Interviewer: The target is a putative gamma-glutamylcyclotransferase from Rhodospirillales.

Target sequence: MPTHPPRTAPMFFFGTLMDEDVLAAVLGHPAAAGRMEPARLVGWRRTNIAGRTYPMLIPHPTGTVEGVLVHGLDERDRRRLDHYEGPEYRVGCVQVRTGGGNEVMADSYLCPPGVPGGREEWRLETWRLRHKRAALTRIRALMAGWRD

Starting minibinder: SEELERLERELLPLARAAWRLWEERSRVYWRAQRYYDNIDRSDAGRRRVERAKAEMNRALRAYHAADAPYAEVQERIEESR

Predicted complex (target, then binder):
């Protein structure tokens, strides 16, 4: 029996996509807001990338990254996310812990070795204050050129 | 220093190779999970998922171990600037 295309794995976001306006602009719909929950990833650290406004994760045995887990993404959503994230990021499978204590396997956009990380932690609130407005303009332009 | 830069050149391919193995094992895991969820919900199917997850987690630990010396060398190079 042939299978229908399944929904993709849930995704763990630790950077700009934690912002619901950014996520909605990328996906082209706001439905993800009802399917987001806090989650945390152990063994990694969130850091700046030199010359970028967005973060990456690097291995760090004692580190913990607070982020969001998003459920219910489909193939169309994942293609739009791939387009937004670009070539620096690759998808890896991570295990995250939700607020209810559940362990969940999720995909996340991660940087392979060779991208120089900064020493300072990246913070969403700082990014929102300094960069969000311009980023949304760029995201809307980027996604307007995207065809399903 | 030249010694640190040589170490970086030697360590980076190892970290990248470990990364690629982990990335591949992640795909194997999701394929096994999807097959279990949609096609074969037997105990054998569940064991295949558990094995794939264990292999993926082993690859992740190996990646973290391979990355640690590379990251240290990279930091020392930046500090010597």
């Amino acid at each position: 029996m042939p299978t229908h295309p399944p929904r993709t794995a849930p995704m763990f976001f630790f950077g700009t996509l934690m912002d619901e306006d950014v996520l909605a602009a990328v996906l082209g719909h706001p439905a993800a807001a009802g399917r987001m929950e806090p989650a945390r990833l152990v063994g990694w650290r969130r850091t700046n990338i030199a010359g970028r406004t967005y973060p990456m994760l690097i291995p760090h045995p004692t580190g913990t990254v607070e982020g969001v887990l998003v459920h219910g993404l489909d193939e169309r959503d994942r293609r739009r996310l791939d387009h937004y994230e670009g070539p620096e990021y690759r998808v890896g499978c991570v295990q995250v812990r939700t607020g209810g204590g559940n362990e969940v396997m999720a995909d996340s956009y991660l940087c392979p070795p060779g991208v120089p990380g900064g020493r300072e932690e990246w913070r969403l609130e700082t990014w929102r204050l300094r960069h969000k407005r311009a980023a949304l303009t760029r995201i809307r332009a980027l996604m307007a050129g995207w065809r399903d | 220093s030249e010694e640190l830069e040589r170490l970086e050149r030697e360590l980076l391919p190892l970290a990248r190779a470990a990364w690629r193995l982990w990335e591949e094992r992640s795909r194997v895991y999701w394929r096994a999970q999807r097959y279990y969820d949609n096609i074969d919900r037997s105990d054998a199917g569940r064991r295949r998922v558990e094995r794939a997850k264990a292999e993926m987690n082993r690859a992740l630990r190996a990646y973290h171990a391979a990355d640690a010396p590379y990251a240290e060398v990279q930091e020392r190079i930046e500090e010597s600037r």

Designer: Every structure and outcome here is computed, and none is measured.

Interviewer: What does p.Asn38Tyr + p.Asp67Tyr do to the binder?

Designer: Predicted affinity increases, making this mutant the best design so far. On helix 1, Tyr38 meets target Pro6 and hydrogen-bonds to Arg7's backbone, where asparagine had no lasting contact. On helix 2, Asp67 touched only target Pro59, while Tyr67 also covers Ile58 and Pro113. A ring plausibly suits that nonpolar surface better than a charge.

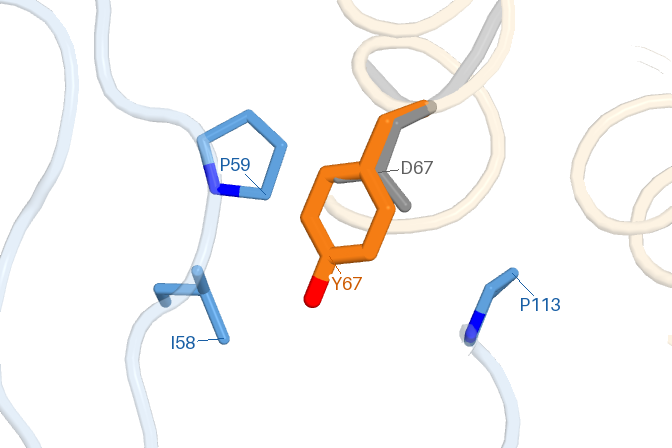
Binder p.Asp67Tyr beside target Ile58, Pro59 and Pro113, with the old side chain gray, the new orange and target residues blue. Each close-up shows one of several predicted models, with close polar atoms joined by dashes; the text counts only contacts that most of the models share.

Interviewer: Building on that, p.Leu12Gln + p.Glu79Leu?

Designer: It ranks about level, so neither replacement is kept. Gln12 only grazes target Pro113 and Gly114, where leucine rested, and Leu79 loses a faint contact with target Arg119.

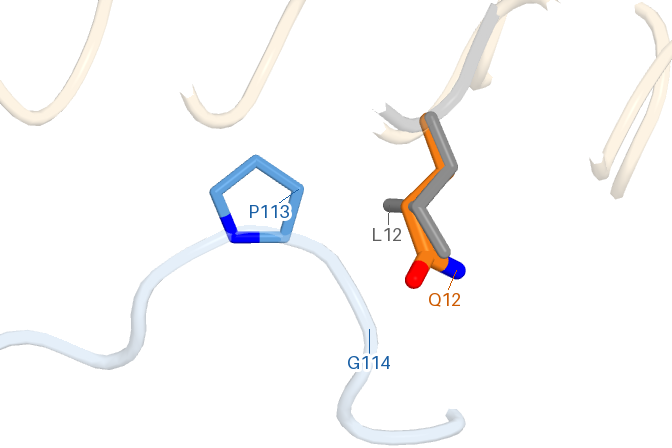
Binder p.Leu12Gln near target Pro113 and Gly114.

Interviewer: And p.Tyr38Gln + p.Tyr70Phe?

Designer: The pair is predicted to be harmless, but is not kept. Gln38 gives up target Pro6 and the bond to Arg7, suggesting these are dispensable. Either ring at binder position 70 just skims target Pro113 and Gly114.

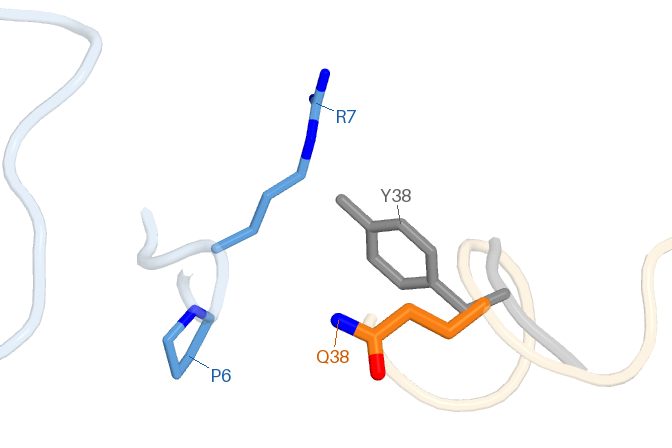
Binder p.Tyr38Gln near target Pro6 and Arg7.

Interviewer: What about p.Leu12Ile + p.Tyr29Phe + p.Leu60Phe + p.Glu78Lys?

Designer: This mutant ranks worse. Phe29 retains target Cys93 and Met105, Phe60 settles against target Trp44, and Lys78 bonds to target Gly117's backbone. However, Ile12 loses target Pro113, binder Trp22 leaves target Gly92 and Val94, and binder Ser26 loses its hydrogen bond to Cys93's backbone. No single replacement can be blamed.

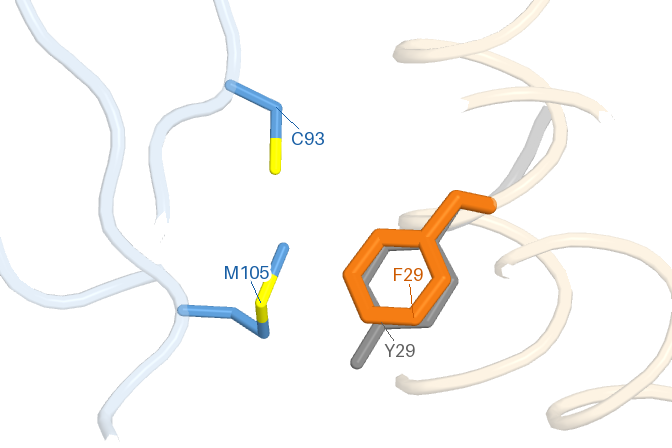
Binder p.Tyr29Phe near target Cys93 and Met105.

Interviewer: How does p.Trp30Tyr + p.Tyr63Asp fare?

Designer: Predicted affinity decreases sharply. Trp30 spanned target Ala9, Cys93, Met105, Ala106 and Asp107, hydrogen-bonding to the last, whereas the smaller tyrosine keeps only Ala9. Tyr63 lay against target Pro59 and Pro113, but aspartate merely brushes Pro59. Uncovering both patches probably explains the drop.

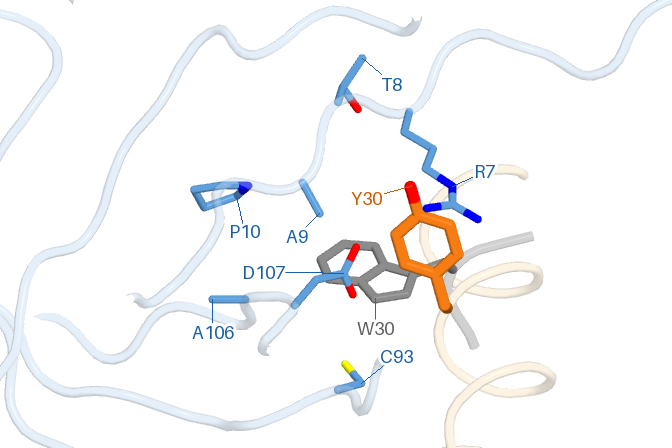
Binder p.Trp30Tyr with target residues including Ala9, Cys93 and Asp107.

Interviewer: Next, p.Leu12Met + p.Glu23Tyr?

Designer: That is predicted to be harmful. Met12 loosens the contact with target Pro113 and Gly114. Tyr23 lies against target Arg90 and Val91 but forfeits glutamate's salt bridge to Arg90. Binder Ser26 again loses its bond to target Cys93, so the cost may be partly indirect.

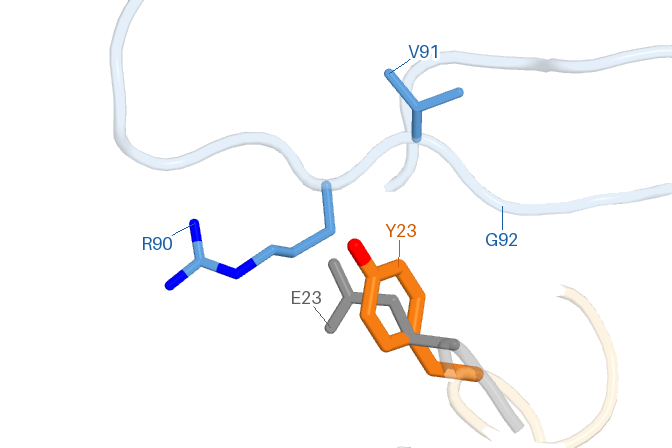
Binder p.Glu23Tyr near target Arg90, Val91 and Gly92.

Interviewer: And p.Tyr63Phe + p.Tyr70Lys + p.Glu78Arg + p.Glu79Arg?

Designer: It ranks worse. Phe63 keeps target Pro59 and Pro113 and adds Trp44, but binder Tyr67 slips off Pro113. Lys70 and Arg79 find no stable partner, while Arg78 sits against target Arg119. The added positive charge may be unwelcome there.

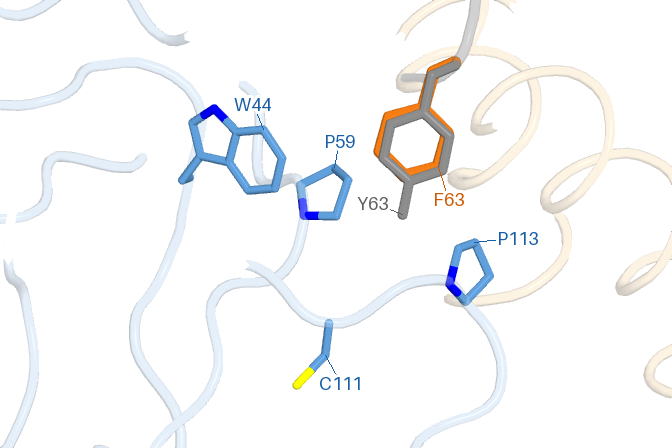
Binder p.Tyr63Phe near target Trp44, Pro59 and Pro113.

Interviewer: What happens with p.Glu75Asp + p.Glu78Asp?

Designer: Predicted affinity holds steady, and the best design so far stays. Both glutamates only grazed target Arg119. Asp78 still does, while Asp75 forms a salt bridge, perhaps too exposed to water to add much.

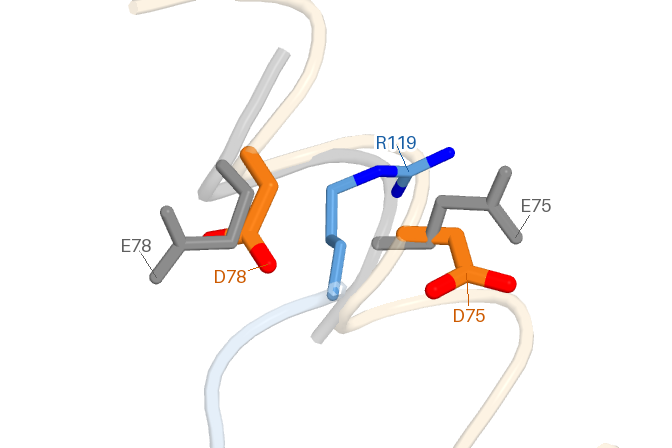
Binder p.Glu75Asp + p.Glu78Asp near target Arg119.

Interviewer: And p.Lys53Arg + p.His64Tyr?

Designer: The ranking hardly moves, so neither is adopted. Arg53 loses lysine's contact with target Met105. Tyr64 keeps target Pro59 and exchanges Trp44 for Gly43, bonding to its backbone. Gains and losses may cancel.

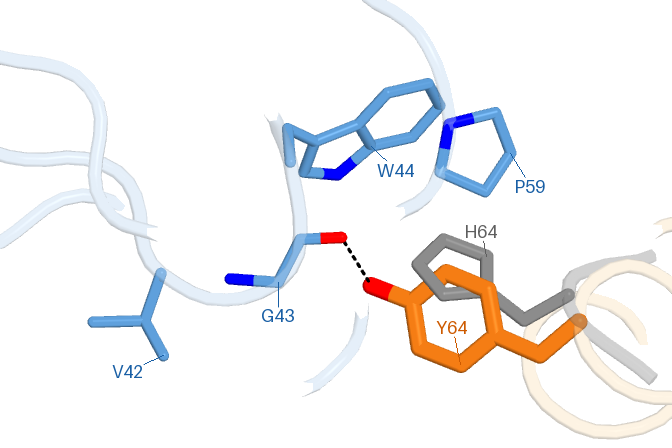
Binder p.His64Tyr near target Gly43, Trp44 and Pro59.

Interviewer: What of p.Trp19Phe + p.Ser26Thr + p.Met56Leu + p.Tyr70Trp?

Designer: The set is predicted to be helpful and becomes the best design so far. Phe19 covers the same target residues as tryptophan, Arg90 and Leu110 through Pro113. Leu56, like methionine, touches target Cys93. Thr26 keeps the bond to Cys93's backbone and adds target Gly92, and Trp70 rests more fully on target Gly114. Binder Trp22 also gains a hydrogen bond to Cys93's backbone. The fit seems snugger, though no replacement can be credited alone.

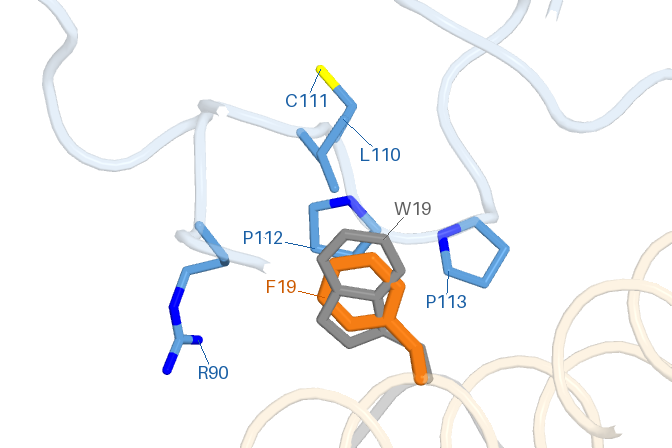
Binder p.Trp19Phe near target Arg90 and Leu110 through Pro113.

Interviewer: From there, p.Phe19Trp + p.Trp22Tyr + p.Trp30Arg + p.His64Arg?

Designer: Predicted affinity decreases. Arg30 forms a salt bridge with target Asp107 but abandons tryptophan's broad nonpolar contact, a likely cost. Trp19 loses target Cys111, and Tyr22 loses target Trp44 and Val94. Arg64's new bonds to the backbone of target Val42 and Gly43 apparently cannot compensate.

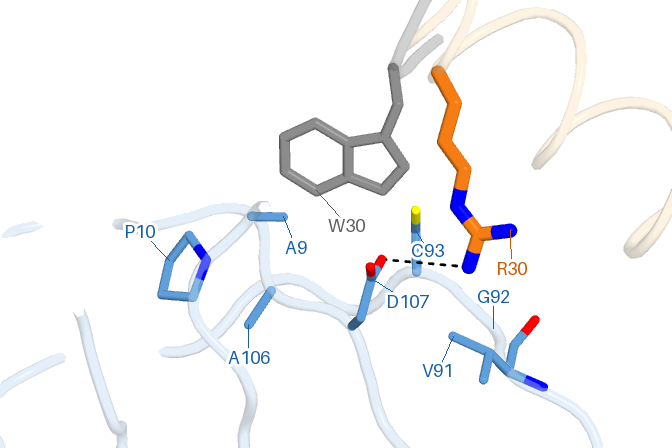
Binder p.Trp30Arg with target residues including Val91, Cys93 and Asp107.

Interviewer: How about p.Tyr38Asn + p.His64Phe?

Designer: It ranks about the same and is set aside. Asn38 leaves target Pro6, while Phe64 adds target Gly43 to histidine's Trp44 and Pro59. This hints that Tyr67, rather than Tyr38, supplied the first mutant's gain.

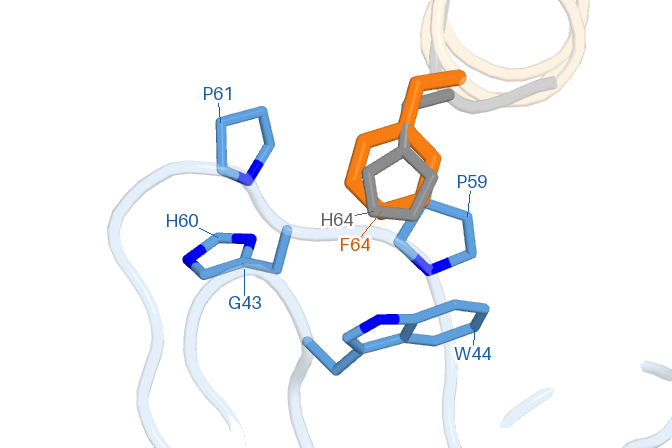
Binder p.His64Phe near target Gly43, Trp44 and Pro59.

Interviewer: And p.Thr26Ser + p.Trp70Tyr?

Designer: Predicted affinity is essentially unchanged, so Thr26 and Trp70 stay. Serine makes threonine's contacts with target Gly92 and Cys93, and Tyr70 bonds to target Gly114's backbone instead of resting against it. By inference, Phe19 or Leu56 mattered more in the earlier gain.

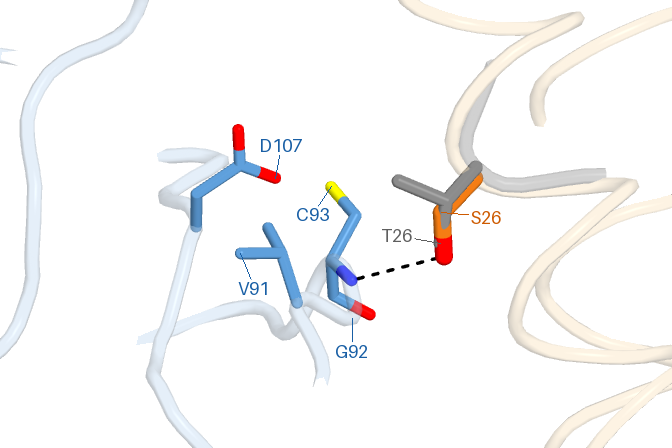
Binder p.Thr26Ser near target Gly92 and Cys93.

Interviewer: What does p.Arg20Glu + p.Trp22Ser do?

Designer: It is predicted to be harmless, though it is not kept. Binder position 20 has no lasting contact either way. Ser22 sheds all of tryptophan's contacts, with target Trp44, Gly92, Cys93, Val94 and Leu110. The contacts do not explain why this costs so little.

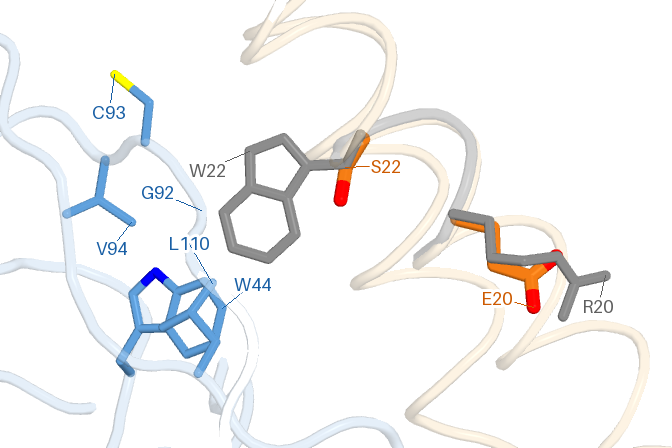
Binder p.Trp22Ser + p.Arg20Glu, with target Trp44, Gly92, Cys93, Val94 and Leu110.

Interviewer: And p.Arg16Gln + p.Glu23Leu?

Designer: The mutant ranks level, leaving the best design so far in place. Gln16 loses arginine's bond to target Pro113's backbone. Leu23 still touches target Arg90, without the salt bridge. Neither polar interaction appears essential.

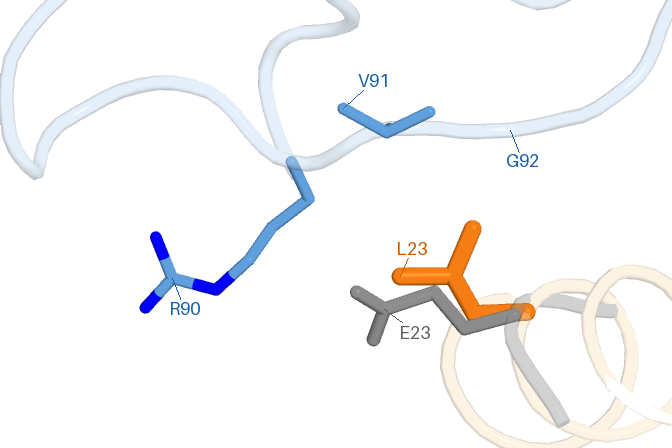
Binder p.Glu23Leu near target Arg90, Val91 and Gly92.

Interviewer: What about p.Arg16Met + p.Tyr29Trp + p.Leu56Lys + p.Tyr63Ile?

Designer: Together they are predicted to be harmful. Met16 lies against target Pro112 and Pro113 without arginine's hydrogen bond. Trp29 and Lys56 both leave target Cys93 for Gln95. Ile63 loses target Pro113, and binder Phe19 loses target Arg90 and Cys111. Thinner nonpolar coverage may be responsible.

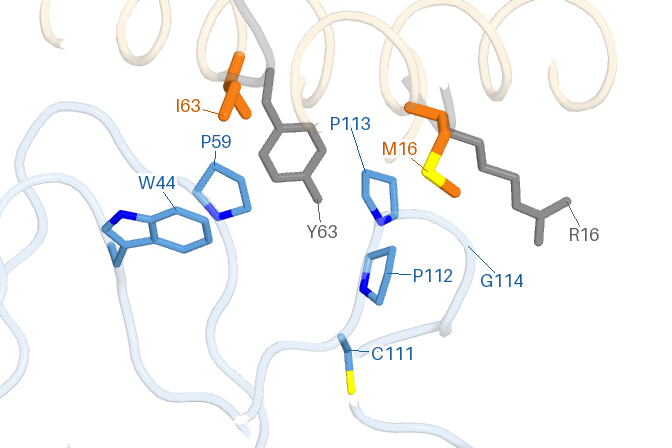
Binder p.Tyr63Ile + p.Arg16Met with target residues including Pro59, Pro112 and Pro113.

Interviewer: And p.Glu23Asp + p.Tyr63Leu?

Designer: It ranks worse. The shorter Asp23 keeps the salt bridge to target Arg90 but otherwise fits less closely. Leu63 trades target Pro59 and Pro113 for Trp44, and binder Trp22 loses target Trp44 and Val94. Every mutant lacking Tyr63 ranks worse, although each carries other replacements too.

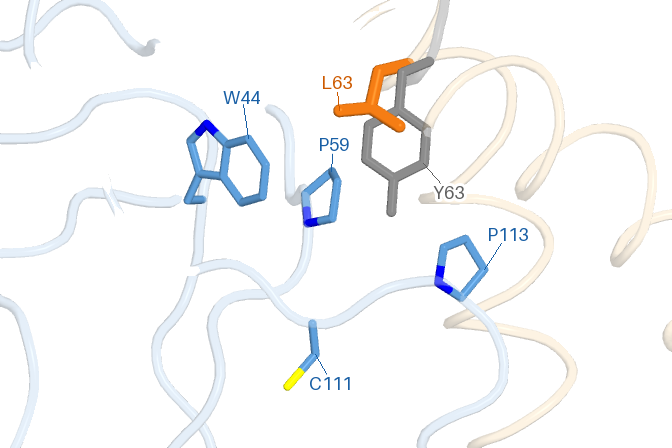
Binder p.Tyr63Leu near target Trp44, Pro59 and Pro113.

Interviewer: Which design is best overall?

Designer: The one carrying p.Trp19Phe + p.Ser26Thr + p.Asn38Tyr + p.Met56Leu + p.Asp67Tyr + p.Tyr70Trp. It ranks better than the start, and its interface is confidently predicted.

Final sequence: SEELERLERELLPLARAAFRLWEERTRVYWRAQRYYDYIDRSDAGRRRVERAKAELNRALRAYHAAYAPWAEVQERIEESR

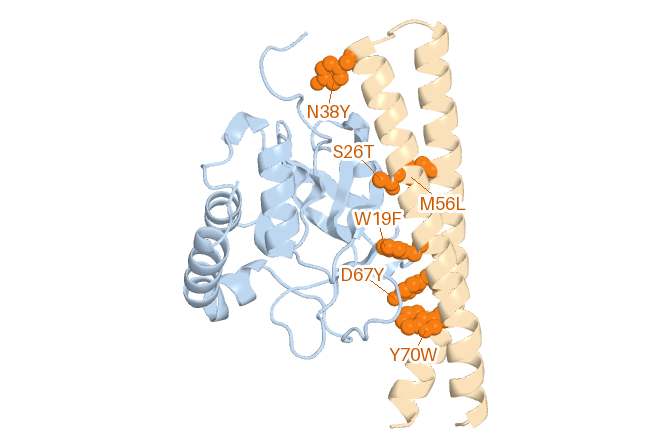
The final complex, with the target pale blue, the binder pale orange and side chains differing from the start as orange spheres.

Interviewer: What does this target want from a binder?

Designer: The predictions favor aromatic rings over its prolines: binder Tyr63 and Tyr67 on target Pro59 and Pro113, and binder Phe19 along target Leu110 through Pro113. Around target Cys93, they favor binder Trp30 reaching across to Asp107, a nonpolar residue such as leucine at binder position 56, and serine or threonine at 26 to bond with the target's backbone.

Binder positions 38, 64 and 70 seem more tolerant, as does 22 despite its broad contact, and added salt bridges bring no evident gain. The predictions argue against replacing binder Trp30 or Tyr63, and perhaps against adding positive charge near target Arg119. Since replacements always come in groups, each of these preferences is an inference.